# Two Helices on a MaoC-like Domain: Mutations at a Minibinder Interface

The target is a MaoC-like domain-containing protein from Gammaproteobacteria, possibly one domain of a longer chain. MaoC-like domains are best known from enzymes that hydrate enoyl-CoA.

Target sequence: MLYLEDLHVGDRFISRAYEMTVDEIKQFAHQFDPQPFHTNEIEAANHPIFKGLAASGWHTSAVTMRLWTECFPVAYGLIGSEAQVRWPRPTRAGDQIHVEVEITEIKPSKSKPDRAIVSYTTETLNQNGEAVLLGNTKILVFSKNYRPDL

The site combines loops, strand edges and short stretches of helix. It offers acidic side chains (Asp6, Asp11, Glu70, Glu100, Glu130), small greasy patches around Leu2 and Ile14, and exposed backbone at Met1, Arg12 and Arg16. The binder is an 81-residue minibinder that meets it with two helices.

Starting design: SEALRNLANQIKYLAETREEVLKMIKKLKRQLKAAEAAGGKAKELIASLKKQIKAYKKAARRVAESAQKRVERYEKLKRAQ

This is the structural model for those sequences.
């Protein structure tokens, strides 16, 4: 697990690839984002904008979170204070996506020296090296000296 | 120490990731060779495979650079003990 002392500005974390399948796209969309272009291949193909089945942007974001936990395993979990997310391109069935993280800022707490706000960027890239998600995230990271019971 | 253990774990993960990326490059190169042998009907497939190979080669370089930084940090910390 990664503590504050393990992180440095400019550090990069790079994940394995994850395949986005038709079945997973439909399962997520039926449960959380039941747009016709995320659930029905015929309606998606005939859609004037999407022109084919696409994953919900929230599904791409959920896979991004999964891949963060694998390549960027922060102690006590990824405790987000704020995030900005953009979906510049749809994720399609059969896409192989992976995550690249870069630490951009470490801002120590003025009042509590056992923690900091860490800012990082995310690119979630498809098999063509094109971004399907761009993120800017701030998380709370603890020092290994943090004592949760005190 | 826990810091050395964390660096070793990061190096291992990056090495495994690099291995997977290199396997994908090898698979794509085989597909590209087959598409080229099949003749000119495969122009779009050839272009797509070349684009993917370029993207994975870039990812492999970034993984290698990240791993090398961890190895250097590991060796520096180990010598300081």
């Amino acid at each position: 697990m990664l503590y504050l002392e393990d992180l440095h500005v400019g550090d990069r974390f790079i994940s394995r690839a994850y395949e986005m399948t038709v079945d997973e796209i439909k399962q997520f969309a039926h449960q959380f984002d039941p747009q016709p272009f995320h659930t029905n291949e015929i309606e998606a193909a005939n859609h004037p904008i999407f022109k084919g089945l696409a994953a919900s942007g929230w599904h791409t974001s959920a896979v991004t979170m999964r891949l963060w936990t694998e390549c960027f395993p922060v102690a006590y979990g990824l405790i987000g204070s704020e995030a900005q997310v953009r979906w510049p391109r749809p994720t399609r069935a059969g896409d192989q996506i992976h995550v690249e993280v870069e630490i951009t800022e470490i801002k120590p707490s003025k009042s509590k020296p056992d923690r900091a706000i860490v800012s990082y960027t995310t690119e979630t890239l498809n098999q063509n090296g094109e971004a399907v998600l761009l993120g800017n995230t701030k998380i709370l990271v603890f020092s290994k000296n943090y004592r949760p019971d005190l | 120490s826990e810091a050395l253990r964390n660096l070793a774990n990061q190096i291992k993960y990056l090495a495994e990731t690099r291995e997977e990326v290199l396997k994908m490059i090898k698979k794509l190169k085989r597909q590209l060779k087959a598409a080229e042998a099949a003749g000119g009907k495969a122009k779009e497939l050839i272009a797509s495979l070349k684009k993917q190979i370029k993207a994975y080669k870039k990812a492999a370089r970034r993984v290698a650079e990240s791993a090398q930084k961890r190895v250097e940090r590991y060796e520096k910390l180990k010598r300081a003990q």

In the starting model, helix 1 places Asn6 by the target's Met1 and Asp6, and Tyr13 against Ser15, Glu70 and Cys71. Helix 2 runs from Lys51, near Asn128 and Glu130, to Arg73, near His8 and Asp11. Structures and outcomes alike are computed, not measured: each verdict on binding reflects how a structure prediction model rated the interface. The starting design is the first running best.

**Trial 1.** Gln52Glu and Arg73Gln, both on helix 2, go into the starting design together. The pair is a far poorer predicted binder, so the starting design stays the running best. Arg73 had a salt bridge with the target's Asp11 and a hydrogen bond to His8, while Gln52 rested on Gln127. The new model is too uncertain to show replacement contacts. Glutamine is neutral and cannot keep the salt bridge, which may contribute, but the two mutations are not separated.

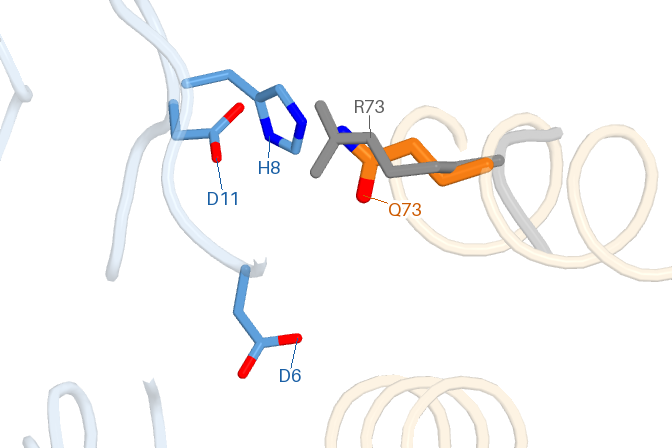
Arg73Gln laid onto the earlier design's pose, with the old side chain gray, the new one orange and the target's Asp6, His8 and Asp11 blue. Here and below, any dashes link polar atoms that lie close in one sampled model; the text follows the consensus of the predictions, so the two can differ.

**Trial 2.** Tyr13Ile on helix 1 joins Arg73Glu on helix 2. This pair also ranks far lower, and the starting design is kept. Tyr13 had packed on the target's Ser15, Glu70 and Cys71 and hydrogen-bonded to the backbone of Arg16; isoleucine cannot make a side-chain hydrogen bond. Glutamate at 73 puts a negative charge near Asp11, where repulsion is likely. Either change could plausibly hurt, and no reliable pose separates them.

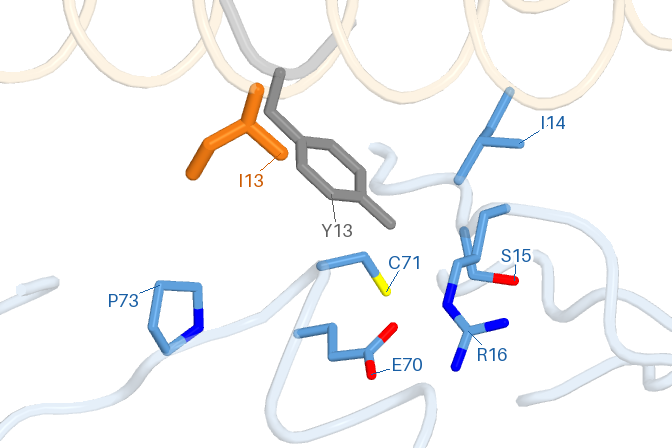
Tyr13Ile beside the target's Ile14, Ser15, Arg16, Glu70, Cys71 and Pro73.

**Trial 3.** Glu2Arg and Gln10Tyr both alter helix 1. Together they are expected to reduce affinity greatly, and the running best does not change. Glu2 had only grazed the target's Tyr3, and Gln10 had rested on Leu2. Those modest contacts do not explain so large a drop, and the variant's placement is too uncertain to help.

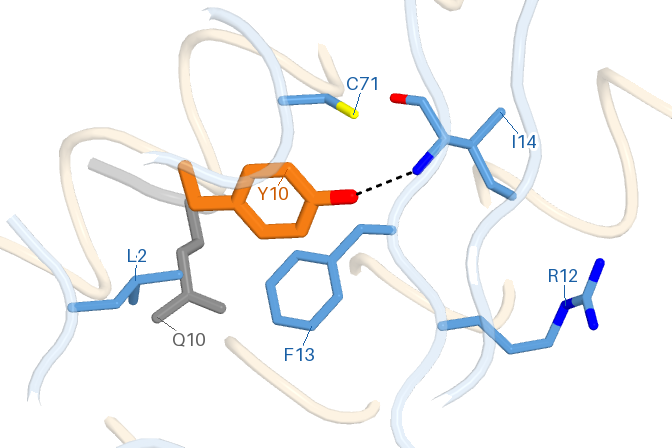
Gln10Tyr with the target's Leu2, Arg12, Phe13, Ile14 and Cys71.

**Trial 4.** Glu2Leu is paired with Leu14Phe, again on helix 1. The double mutant is a far poorer predicted binder and is set aside. Both original side chains sat at the margin of the interface, Glu2 near the target's Tyr3 and Leu14 near Ile14. Neither slight contact accounts for the size of the loss, and the model offers no trustworthy new arrangement.

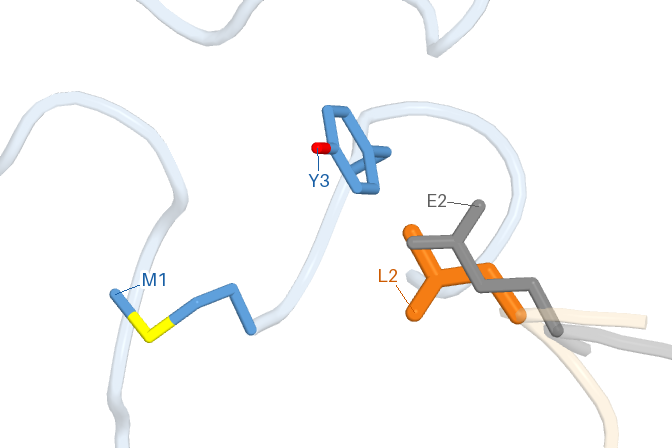
Glu2Leu laid onto the earlier design's pose, near the target's Met1 and Tyr3.

**Trial 5.** Ser48Tyr and Arg73Ile are introduced on helix 2. The result ranks far below the running best, which remains the starting design. Ser48 had no lasting contact with the target, whereas Arg73 had its salt bridge with Asp11. Isoleucine carries no charge, so losing that bridge is a reasonable suspect, though the new tyrosine may also play a part.

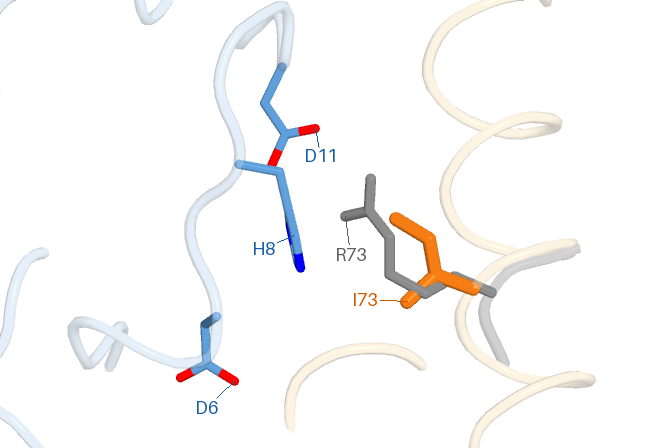
Arg73Ile laid onto the earlier design's pose, with the target's Asp6, His8 and Asp11.

**Trial 6.** Ala67Ile and Arg70Asn are made together on helix 2. This version is a better predicted binder and becomes the running best. The contacts do not say why: Arg70 gives up its hydrogen bond to the backbone of the target's Arg12, Asn70 finds no steady partner, and Ser66 loses its own bond to that backbone. Ile67, like Ala67, does not settle against the target. The gain belongs to the pair, and its source is unclear.

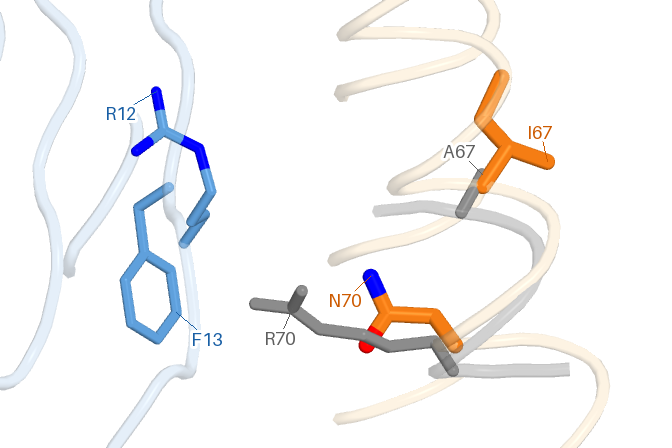
Arg70Asn and Ala67Ile with the target's Arg12 and Phe13.

**Trial 7.** Gln10Asn and Thr17Ile are added on helix 1. The combination is expected to reduce affinity sharply, and the design from trial 6 is retained. Ile17 packs on the target's Ser15 and Arg16, which Thr17 had merely brushed, and Arg73 gains a hydrogen bond to His8. Against that, the shorter Asn10 loses the packing Gln10 had on Phe13, and Tyr13 no longer packs on Ser15. These losses may matter, but they look small beside the drop.

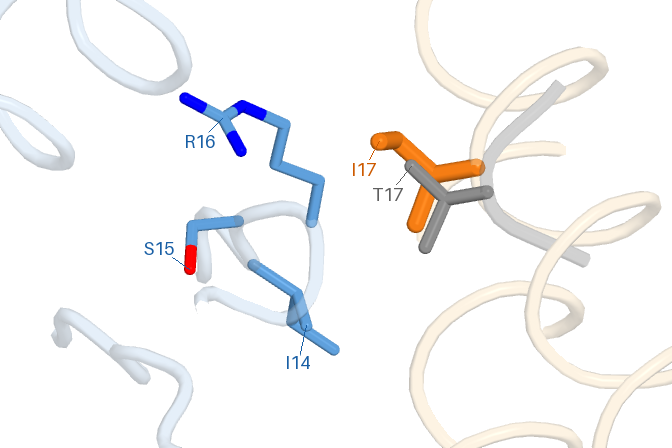
Thr17Ile with the target's Ile14, Ser15 and Arg16.

**Trial 8.** Thr17Val is tested alone on helix 1. It ranks higher than the running best and replaces it. Val17 packs on the target's Ser15 and Arg16 where Thr17 had touched them only lightly, and Arg73 again hydrogen-bonds to His8. A less polar side chain probably suits this spot. Because Ile17 made the same contacts in trial 7, contact at 17 alone does not decide the outcome.

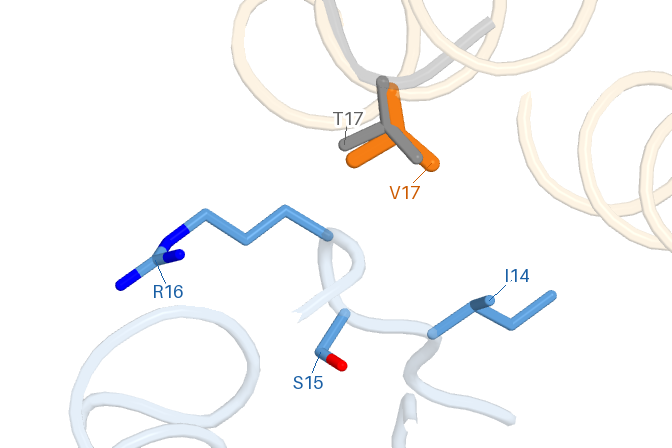
Thr17Val with the target's Ile14, Ser15 and Arg16.

**Trial 9.** Tyr13Glu on helix 1 is combined with Ala55Tyr on helix 2. The pair is a far poorer predicted binder, and the Val17 design continues. Tyr13 had packed beside the target's Glu70, so a glutamate there likely meets like charge. Ala55 had sat against Asn128, where tyrosine is much bulkier. No dependable pose shows which change does more harm.

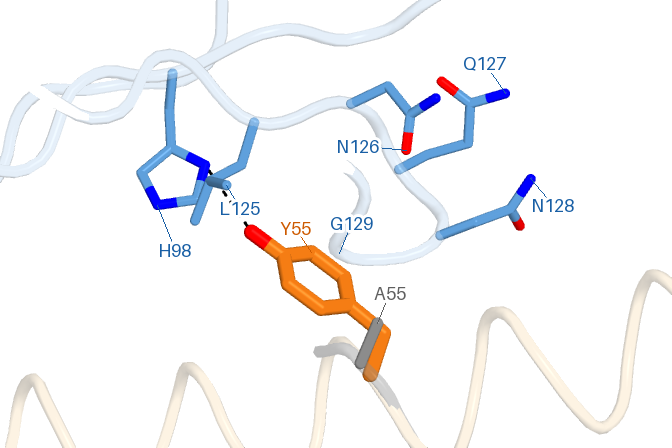
Ala55Tyr with the target's His98, Leu125, Asn126, Gln127, Asn128 and Gly129.

**Trial 10.** Tyr13Lys and Tyr56Trp change one aromatic residue on each helix. Predicted affinity is essentially level with the running best, so the mutations are not carried forward. Lys13 trades Tyr13's packing and its bond to the Arg16 backbone for a hydrogen bond to the backbone of the target's Glu70. Trp56 reaches Ala17 and His98 as well as Gln127, which Tyr56 already touched. The larger aromatic surface may offset what is lost at 13.

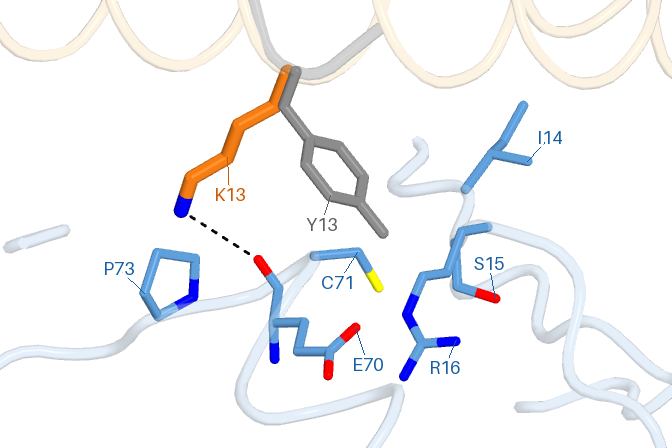
Tyr13Lys with the target's Ile14, Ser15, Arg16, Glu70, Cys71 and Pro73.

**Trial 11.** Ala59Tyr and Asn70Arg are made on helix 2, the second restoring the original arginine. The design is a better predicted binder and becomes the running best. Ala59 had no steady contact; Tyr59 packs on the target's Ile14 and His98 and hydrogen-bonds to the backbone of Ser15 and Ala17. Arg70 regains its bond to the Arg12 backbone. Tyrosine's mix of aromatic surface and polar hydroxyl fits these new contacts, but the gain is shared by both mutations.

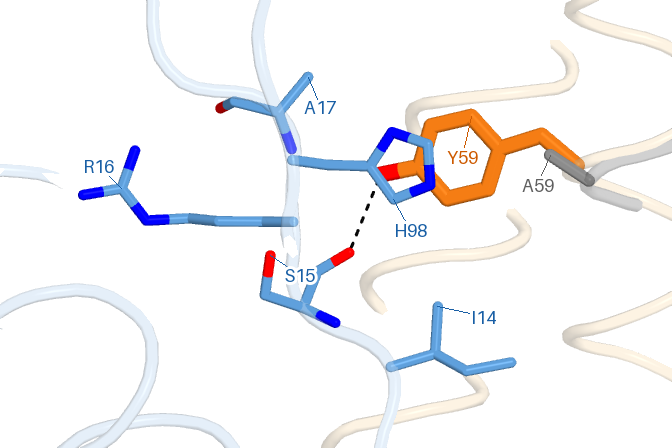
Ala59Tyr with the target's Ile14, Ser15, Arg16, Ala17 and His98.

**Trial 12.** Leu14Tyr on helix 1 accompanies Lys51Gln on helix 2. The pair ranks lower, and the Tyr59 design holds its place. Tyr14 actually gains packing on the target's Ile14 and a hydrogen bond to its backbone. Gln51 still packs on Asn128 but, being neutral, loses the salt bridge Lys51 had with Glu130. The contacts pull both ways and do not settle the cause.

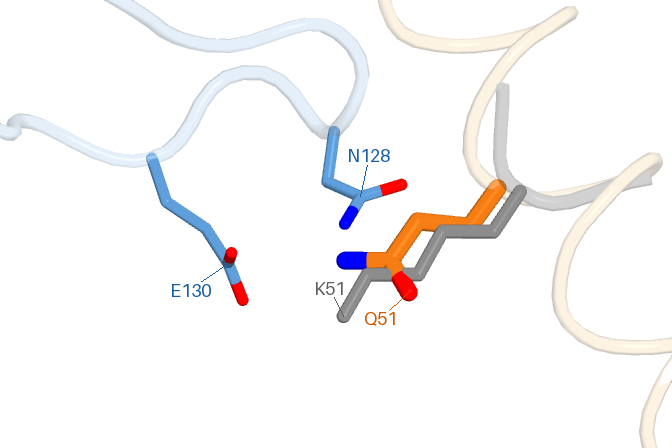
Lys51Gln with the target's Asn128 and Glu130.

**Trial 13.** Lys69His is a single change on helix 2. It leaves predicted binding about where it was, and Lys69 stays. Neither side chain holds a steady contact with the target, which fits the flat result.

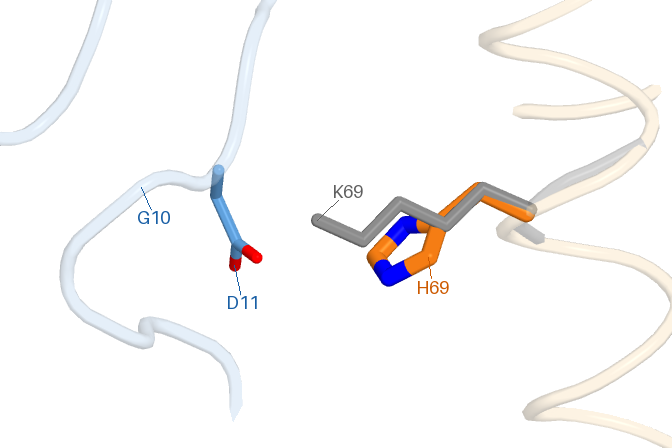
Lys69His near the target's Gly10 and Asp11.

**Trial 14.** Arg62Lys, also on helix 2, is tried alone. The outcome is close to a tie, and Arg62 is kept. Both side chains are positive, and both pack on and form a salt bridge with the target's Glu100 despite the nearby positive charge of Arg12. Arg73 loses its hydrogen bond to His8 without a clear predicted cost. Preserved charge at 62 probably explains the small effect.

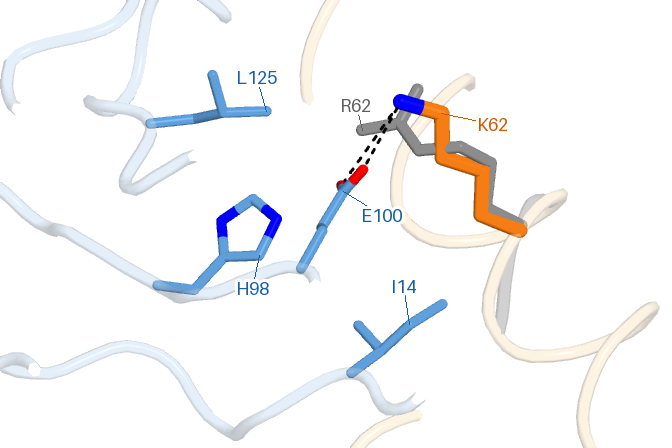
Arg62Lys with the target's Ile14, His98, Glu100 and Leu125.

**Trial 15.** Lys51Trp returns to the end of helix 2 near the target's Asn128. Its predicted affinity matches the running best, which is unchanged. Trp51 gives up the salt bridge with Glu130, keeps packing on Asn128 and adds a hydrogen bond to that residue's backbone. The exchange seems balanced, so positive charge is not strictly required here.

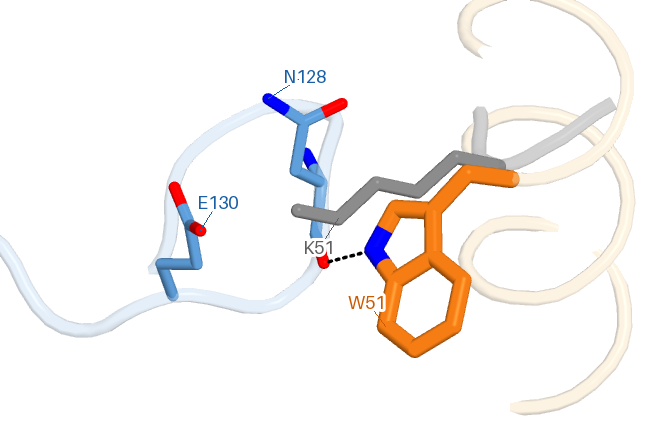
Lys51Trp with the target's Asn128 and Glu130.

**Trial 16.** Ala3Glu places an acid near the start of helix 1. It neither helps nor hurts noticeably, and Ala3 remains. Ala3 had only skimmed the target's Asp6; Glu3 forms a salt bridge with Lys144. The negative charge near Asp6 may cancel some of that benefit.

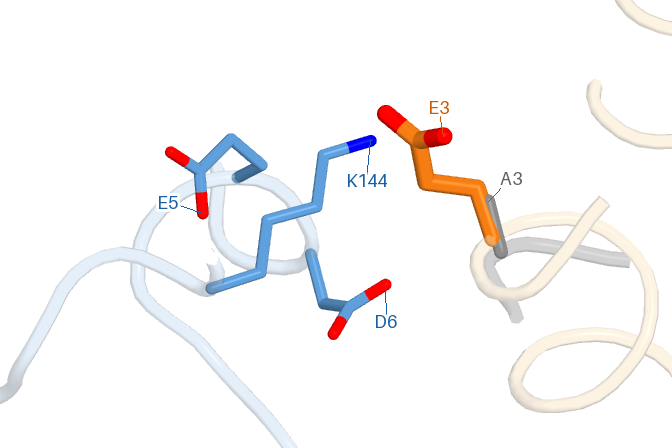
Ala3Glu with the target's Glu5, Asp6 and Lys144.

**Trial 17.** Tyr13Arg and Leu14Lys put two positive charges side by side on helix 1. The double mutant is a far poorer predicted binder and is dropped. Arg13 merely grazes the target's Glu70 and Pro73, losing Tyr13's packing and its bond to the Arg16 backbone. Lys14 and Ser66 each gain a hydrogen bond to the backbone of Arg12, which evidently does not compensate. Lost aromatic packing is a likely factor, though not an isolated one.

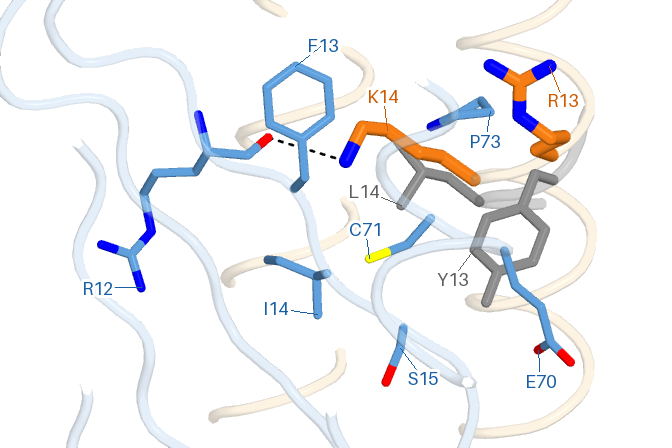
Tyr13Arg and Leu14Lys with the target's Arg12, Phe13, Ile14, Ser15, Glu70, Cys71 and Pro73.

**Trial 18.** Tyr13His on helix 1 is paired with Arg62Tyr on helix 2. Together they are expected to reduce affinity, and the running best stands. The smaller His13 keeps only the packing on the target's Cys71. Tyr62 packs on Arg12 and Glu100 but, without a positive charge, cannot keep the salt bridge with Glu100. Both losses may contribute.

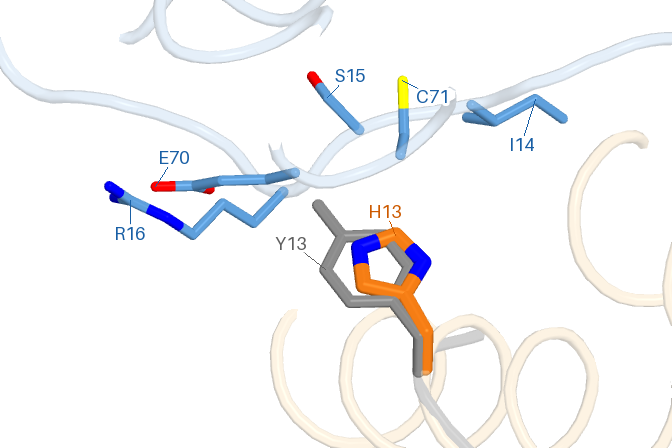
Tyr13His with the target's Ile14, Ser15, Arg16, Glu70 and Cys71.

The overall best is therefore the design from trial 11. It differs from the start by Thr17Val, Ala59Tyr and Ala67Ile, with Arg70 back in place, and it ranks far higher than the starting design.

Final design: SEALRNLANQIKYLAEVREEVLKMIKKLKRQLKAAEAAGGKAKELIASLKKQIKAYKKYARRVAESIQKRVERYEKLKRAQ

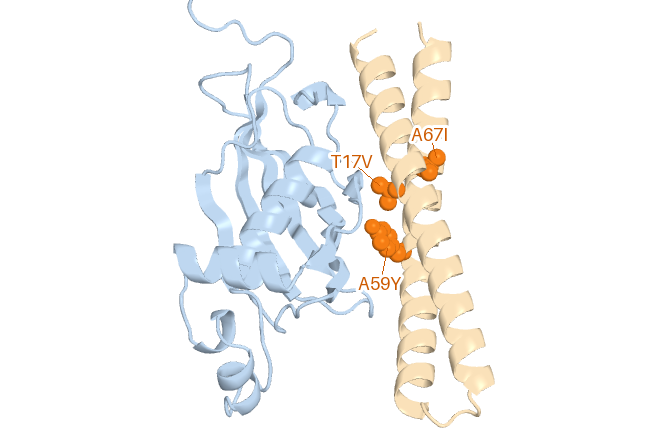
The whole final complex, with the target pale blue, the binder pale orange and the side chains that differ from the start shown as orange spheres.

**What this target wants from a binder.** The predictions favor a helix 1 with tyrosine at 13, packed by the target's Ser15, Glu70 and Cys71. No replacement there ranks higher, although lysine holds level when Trp56 comes with it. Valine at 17 is the clearest single gain. Isoleucine was tried there only alongside Gln10Asn, so it remains unresolved. Changes at 2, 10 and 14 all accompany losses, but always in pairs, so leaving those positions alone is a cautious choice.

On helix 2, the predictions favor a positive side chain at 62 facing the target's Glu100, and arginine at 73 facing Asp11. Every neutral or acidic substitute at 73 goes with a large loss, though never alone. Tyrosine at 59 is favored for its contacts with Ile14, His98 and nearby backbone, with credit shared with Arg70. Position 51 is more forgiving, accepting lysine or tryptophan beside Asn128. Isoleucine at 67 is part of the best design, but its contribution is unexplained. Above all, the predictions advise against placing acidic side chains by Asp11 or Glu70, and against giving up Tyr13's packing without gaining contact elsewhere.